The target is a lipoyl-binding domain-containing protein from unclassified Methylococcaceae.

Target sequence: MQILAPLNEYAAQSESGRPVSSAPCDISTSMPGNVVDVLVKPGDTVTIGDPLFVIEAMKMETEIKAQIVGKVLAVHIQKSDRVTPGEALIQIEI

Starting minibinder sequence: HSGLSAEEMENFFREIFGQMLESNGVSMEEFMAAVREAMARYGDPEEQAKELLINFYGYEEDEEDFEENVQFLKRQFEELEELARRKRAAQ

All structures and binding outcomes here are computed predictions, not assay measurements.

Problem. Binder Ser2 makes no lasting contact, while Gln19, in the first helix, hydrogen-bonds to the backbone of target Lys65. Would dropping Ser2Leu/Gln19Glu from consideration mean missing a better binder?

Solution. No, predicted binding declines, and the starting design remains the incumbent. Leu2 reaches nothing, and Glu19 only grazes the target. Glutamate cannot donate glutamine's hydrogen bond, and the bond from binder Ser23 to target Glu63 also disappears, which may explain the decline.

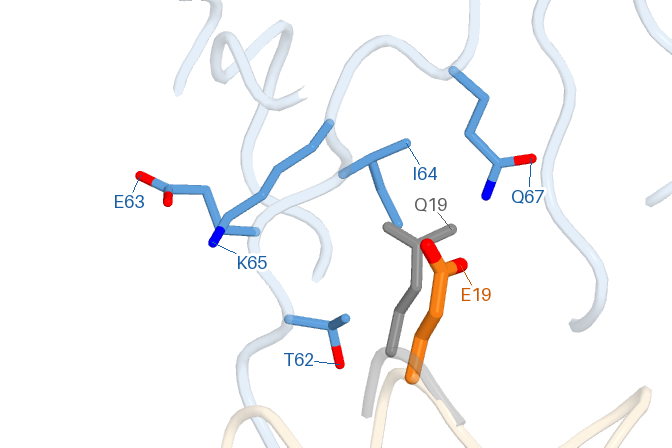
Gln19Glu near target Thr62, Ile64, Lys65 and Gln67, with the old side chain gray, the new one orange and target residues blue. Only one of the repeated predictions is pictured each time, with dashes for its possible hydrogen bonds; the description keeps to bonds found in a majority of the models.

Problem. Binder Gly58, in a loop, brushes target Lys59. Glu68, in the fourth helix, rests on target Pro32 and forms a salt bridge with Arg82. How would you rate Gly58Trp/Glu68Trp?

Solution. Very harmful, by prediction. The mutant cannot be placed reliably on the target, so its contacts are unknown. The bulky rings may crowd the interface or distort the binder's loop.

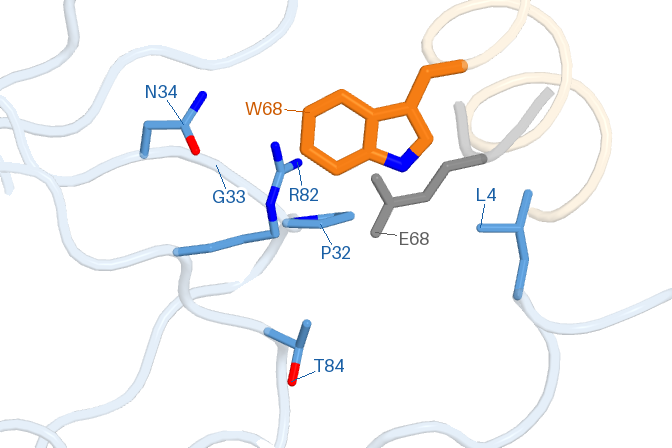
Glu68Trp with target Pro32, Asn34, Arg82 and Thr84.

Problem. In the binder's first helix, Phe17 lies against target Met31 and Met58, while Ser23 touches target Thr62 and hydrogen-bonds to the Glu63 backbone. Is binding better after Phe17Val/Ser23Gln?

Solution. Better, the prediction says, and this becomes the incumbent. Val17 only skims target Met31, but Gln23 keeps serine's interactions and also lies along target Glu63. Binder Ile16 gains contact with target Met31, Val26 with Met60, and Asp65 forms a salt bridge with Arg82, although binder Gln19 loses its hydrogen bond. A smaller residue 17 and longer residue 23 may seat the helix better, but their contributions cannot be separated.

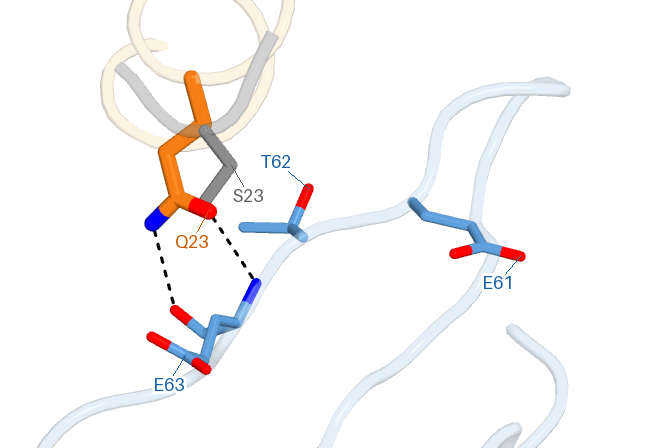
Ser23Gln beside target Glu61, Thr62 and Glu63.

Problem. Binder Asn24 touches target Met60 and hydrogen-bonds to the Glu61 backbone. Tyr57, in the third helix, covers target Met58 and Met60. What verdict would you give Asn24Lys/Tyr57Leu?

Solution. Strongly unfavourable; predicted binding falls far below the incumbent's. Lys24 still touches target Met60 but loses the hydrogen bond, and Leu57 reaches only Met58. Losing both a well-placed amide and a broad ring probably outweighs the contacts gained along the first helix.

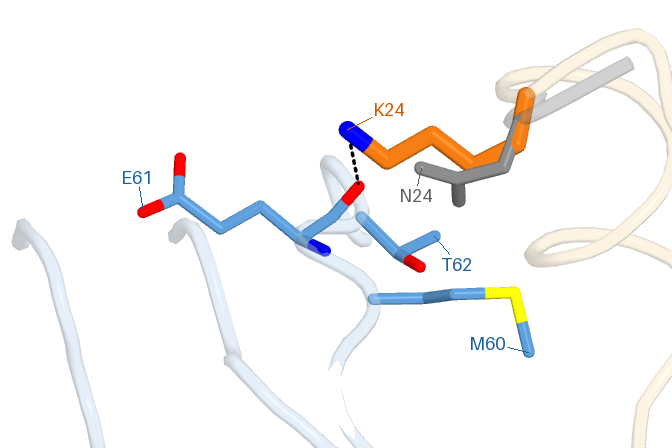
Asn24Lys with target Met60, Glu61 and Thr62.

Problem. Binder Ile16 touches target Met31, and its backbone hydrogen-bonds to Ser30. Phe72, in the fourth helix, spans target Met31, Pro32, Met58 and Pro85. Does Ile16Thr/Phe72Ile favour or disfavour binding?

Solution. It disfavours binding in the prediction. Thr16 keeps the backbone bond but leaves target Met31, and Ile72 reaches only Pro32 and Met58. Binder Asp65 also loses its salt bridge. The smaller side chains probably leave this nonpolar patch underfilled.

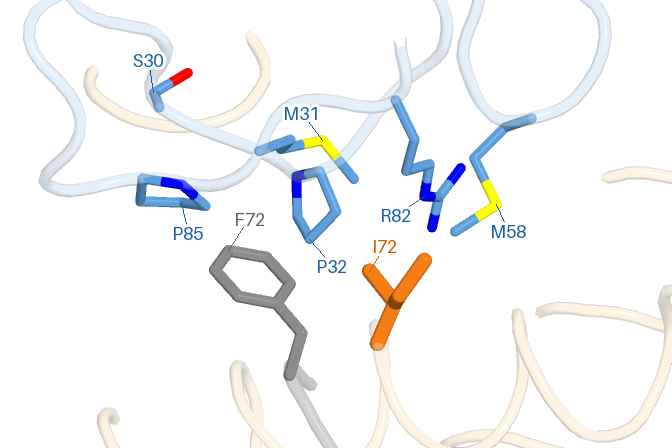
Phe72Ile among target Met31, Pro32, Met58 and Pro85.

Problem. Binder Tyr57 lies across target Met58 and Met60. Does Tyr57Phe reduce affinity?

Solution. No, it raises predicted affinity and gives a new incumbent. Phe57 touches the same methionines, so the contacts alone do not explain the gain. Plausibly, the ring suits these greasy side chains better without a hydroxyl that is costly to shield from water.

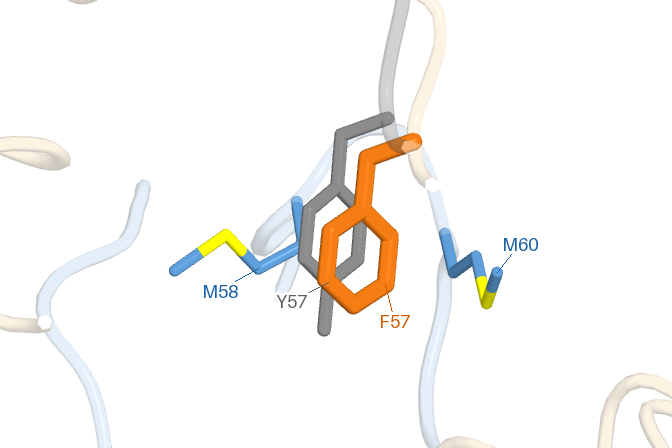
Tyr57Phe against target Met58 and Met60.

Problem. Binder Gln23 lies along target Thr62 and Glu63, bonding to the latter's backbone, and Phe57 covers target Met58 and Met60. Would passing over Gln23Ile/Phe57Trp forfeit an improvement?

Solution. No, predicted binding drops sharply. Ile23 touches only target Thr62, and its side chain cannot hydrogen-bond. Trp57 still meets both methionines, but binder Met20 loses target Met58 and Val26 loses Met60. The missing bond, displacement by the larger ring, or both could be responsible.

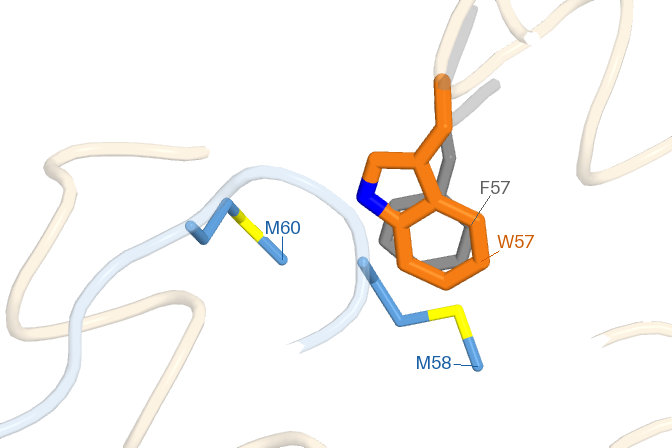
Phe57Trp beside target Met58 and Met60.

Problem. In the loop after the binder's third helix, Tyr59 leans on target Met58 and Lys59, and Glu63 forms a salt bridge with that lysine. Rate Tyr59Asp/Glu63Met as a modification.

Solution. Harmful, most likely; predicted binding weakens. Neither new residue stays in contact with the target. The loop appears to lose its hold on target Lys59, and a negative charge at binder position 59 does not compensate.

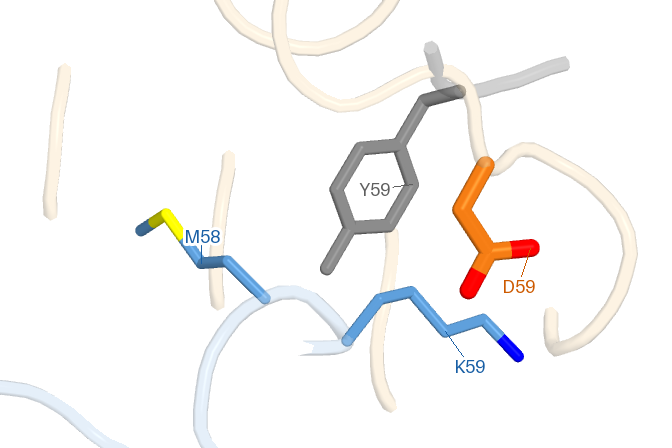
Tyr59Asp near target Met58 and Lys59.

Problem. Binder Phe57 sits on target Met58 and Met60, and binder Glu63 pairs with target Lys59. Is binding better after Phe57Leu/Glu63Trp, or not?

Solution. It is predicted to be worse. Leu57 hardly reaches the methionines, and binder Leu53 loses target Met58. Trp63 lies against the lysine but cannot balance its charge. Thinner packing and the lost salt bridge may both contribute.

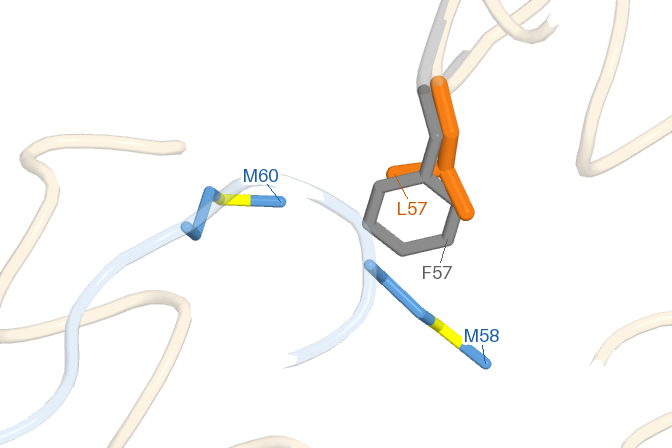
Phe57Leu with target Met58 and Met60.

Problem. Binder Glu15, in the first helix, skims target Ser30, and binder Glu63 forms its salt bridge with target Lys59. What is your verdict on Glu15Lys/Glu63Asp?

Solution. Neutral; predicted binding is about flat, and the incumbent stays. Lys15 remains peripheral, and Asp63 keeps the salt bridge. Together with the previous two steps, this suggests that negative charge matters more than length at binder position 63.

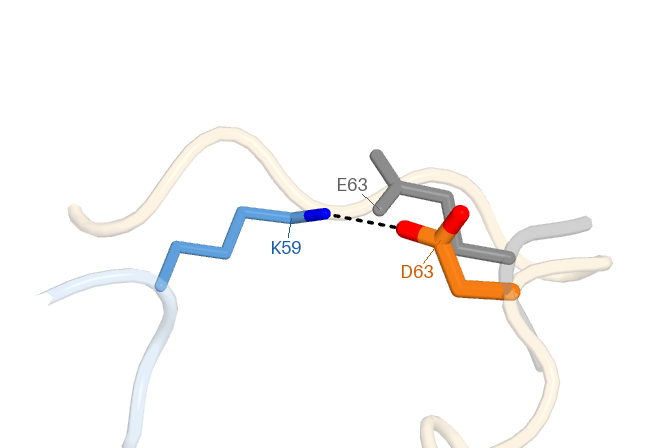
Glu63Asp next to target Lys59.

Problem. Binder Gln23 contacts target Thr62 and Glu63, including the backbone bond, while Asn55, in the third helix, has no lasting contact. Does Gln23Asn/Asn55Glu help or hinder binding?

Solution. It hinders predicted binding. Glu55 stays clear of the target, and Asn23 hydrogen-bonds to target Thr62 instead of Glu63. Binder Met20 and Val26 also lose contact with target Met58 and Met60, respectively. Since serine also reached the Glu63 backbone, the likely problem is the amide's geometry rather than length alone.

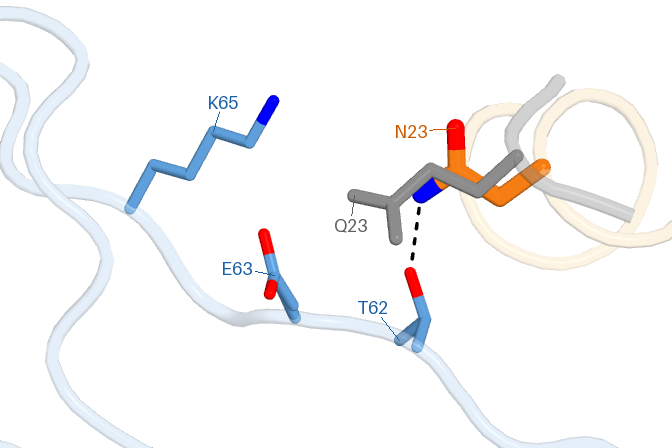
Gln23Asn near target Thr62, Glu63 and Lys65.

Problem. Binder Gln71, in the fourth helix, has no persistent target contact. Does Gln71Arg reduce affinity?

Solution. No, predicted affinity is essentially unchanged, and the mutation is not kept. Arg71 also misses the target, so its charge presumably has little to act on.

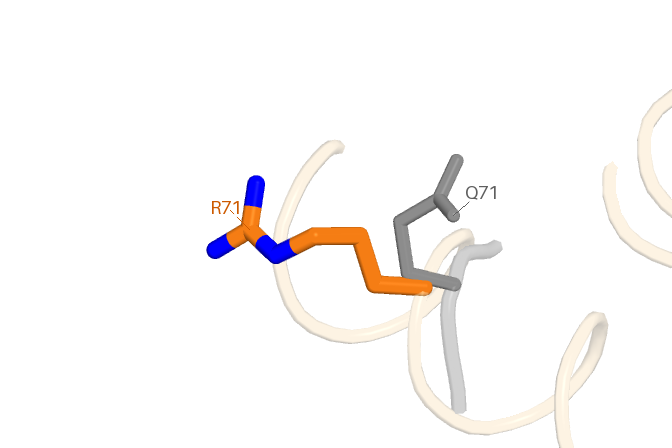
Gln71Arg, with no target residue close enough to show.

Problem. Binder Gly58 lightly touches target Lys59. Would skipping Gly58Ala mean missing a better binder?

Solution. No, it is predicted to bind about the same, so glycine stays. The Ala58 backbone hydrogen-bonds to target Lys59 without evident benefit, perhaps because water serves equally well as a partner there.

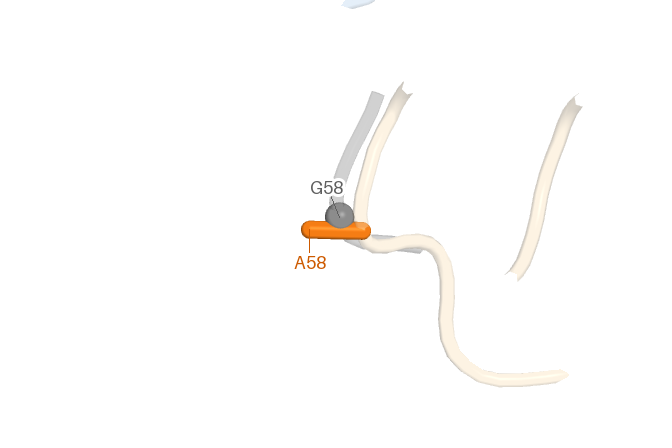
Gly58Ala, with no target residue near enough to be drawn.

Problem. Binder Ala38, in the second helix, and Glu79, in the fourth, make no lasting target contacts. How does Ala38Leu/Glu79Leu rate?

Solution. Neutral, by prediction, and the incumbent stands. Neither leucine engages the target, and nonpolar surface away from the interface seems to add nothing.

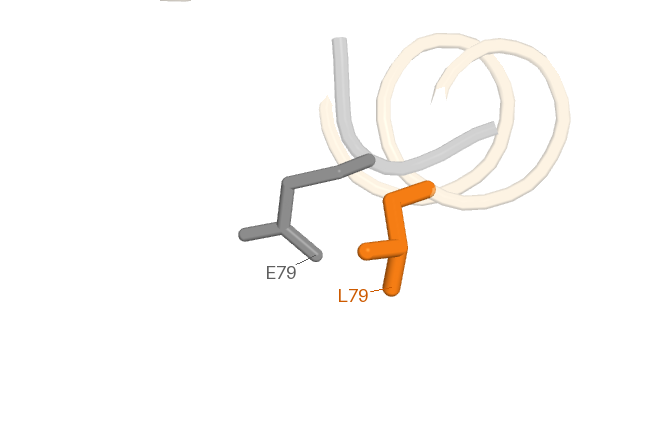
Glu79Leu, with no target residue in range.

Problem. In the incumbent, binder Glu15 skims target Ser30, and Gln19 only brushes target Thr62 through Lys65 and Gln67. Does Glu15Pro/Gln19Glu improve binding?

Solution. Yes, predicted binding improves, and this becomes the incumbent. Pro15 still skims target Ser30, and Glu19 grazes Thr62 and Glu63, which does not explain the gain. Proline might reshape the helix. Unlike in the first step, Gln19Glu has no hydrogen bond to sacrifice here, but neither mutation can be credited alone.

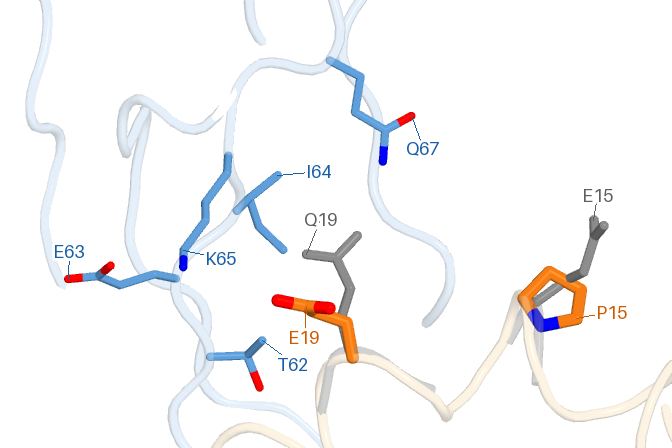
Glu15Pro/Gln19Glu, with target Thr62 through Lys65 and Gln67.

Problem. Binder Glu68 touches target Pro32 and pairs with Arg82, while binder Leu73 rests on target Met58. What verdict does Glu68Gln/Leu73Val earn?

Solution. Neutral; predicted binding hardly moves, and neither mutation is kept. Gln68 hydrogen-bonds to target Arg82, and Val73 only grazes Met58. Binder Asn69 leaves target Met58 and bonds to Arg82, while Tyr59 bonds to the Met58 backbone. These new hydrogen bonds may offset the lost salt bridge and packing.

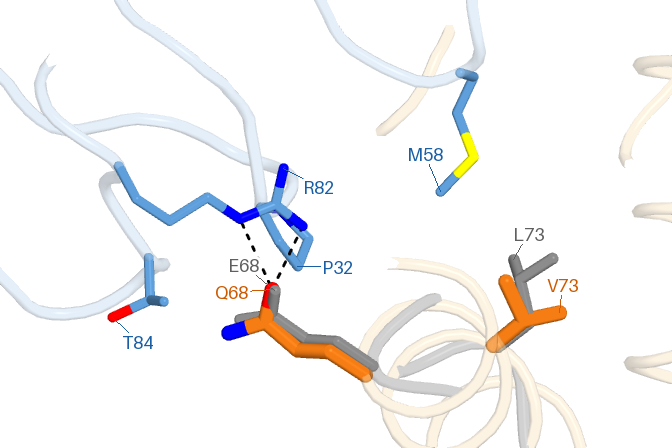
Glu68Gln/Leu73Val with target Pro32, Met58, Arg82 and Thr84.

The best design carries Glu15Pro/Phe17Val/Gln19Glu/Ser23Gln/Tyr57Phe. It is predicted to bind far better than the starting design, with a confidently modelled interface.

Final sequence: HSGLSAEEMENFFRPIVGEMLEQNGVSMEEFMAAVREAMARYGDPEEQAKELLINFFGYEEDEEDFEENVQFLKRQFEELEELARRKRAAQ

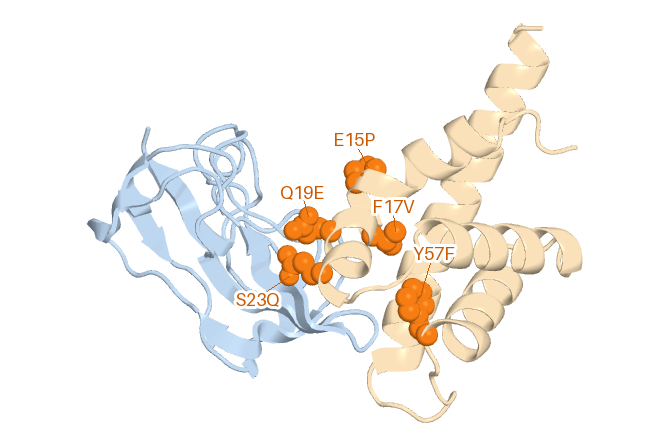
The final complex, with the target pale blue, the binder pale orange and side chains that differ from the start as orange spheres.

The predictions favour nonpolar coverage of target Met31, Pro32, Met58 and Met60, supplied by binder Ile16, Met20, Val26, Leu53, Phe57, Phe72 and Leu73. Phenylalanine at binder position 57 has the clearest support, because it beats tyrosine in a single mutation. Leucine and tryptophan there, and isoleucine at 72, appear only in losing pairs.

Around that patch, the predictions favour binder Gln23 and Asn24 hydrogen-bonding to the backbone of target Glu63 and Glu61. Target Lys59 appears to want binder Tyr59 alongside it and an acid, glutamate or aspartate, at position 63. Target Arg82 pairs with binder Asp65 and Glu68, though glutamine at 68 seems tolerable. Binder Pro15 and Glu19 are favoured together, for reasons the contacts leave open.

The predictions argue against losing the bonds to the target backbone, stripping target Lys59 of its partners, or putting tryptophan at both binder positions 58 and 68. The mutations tried at binder positions 38, 71 and 79, away from the interface, offer no predicted gain.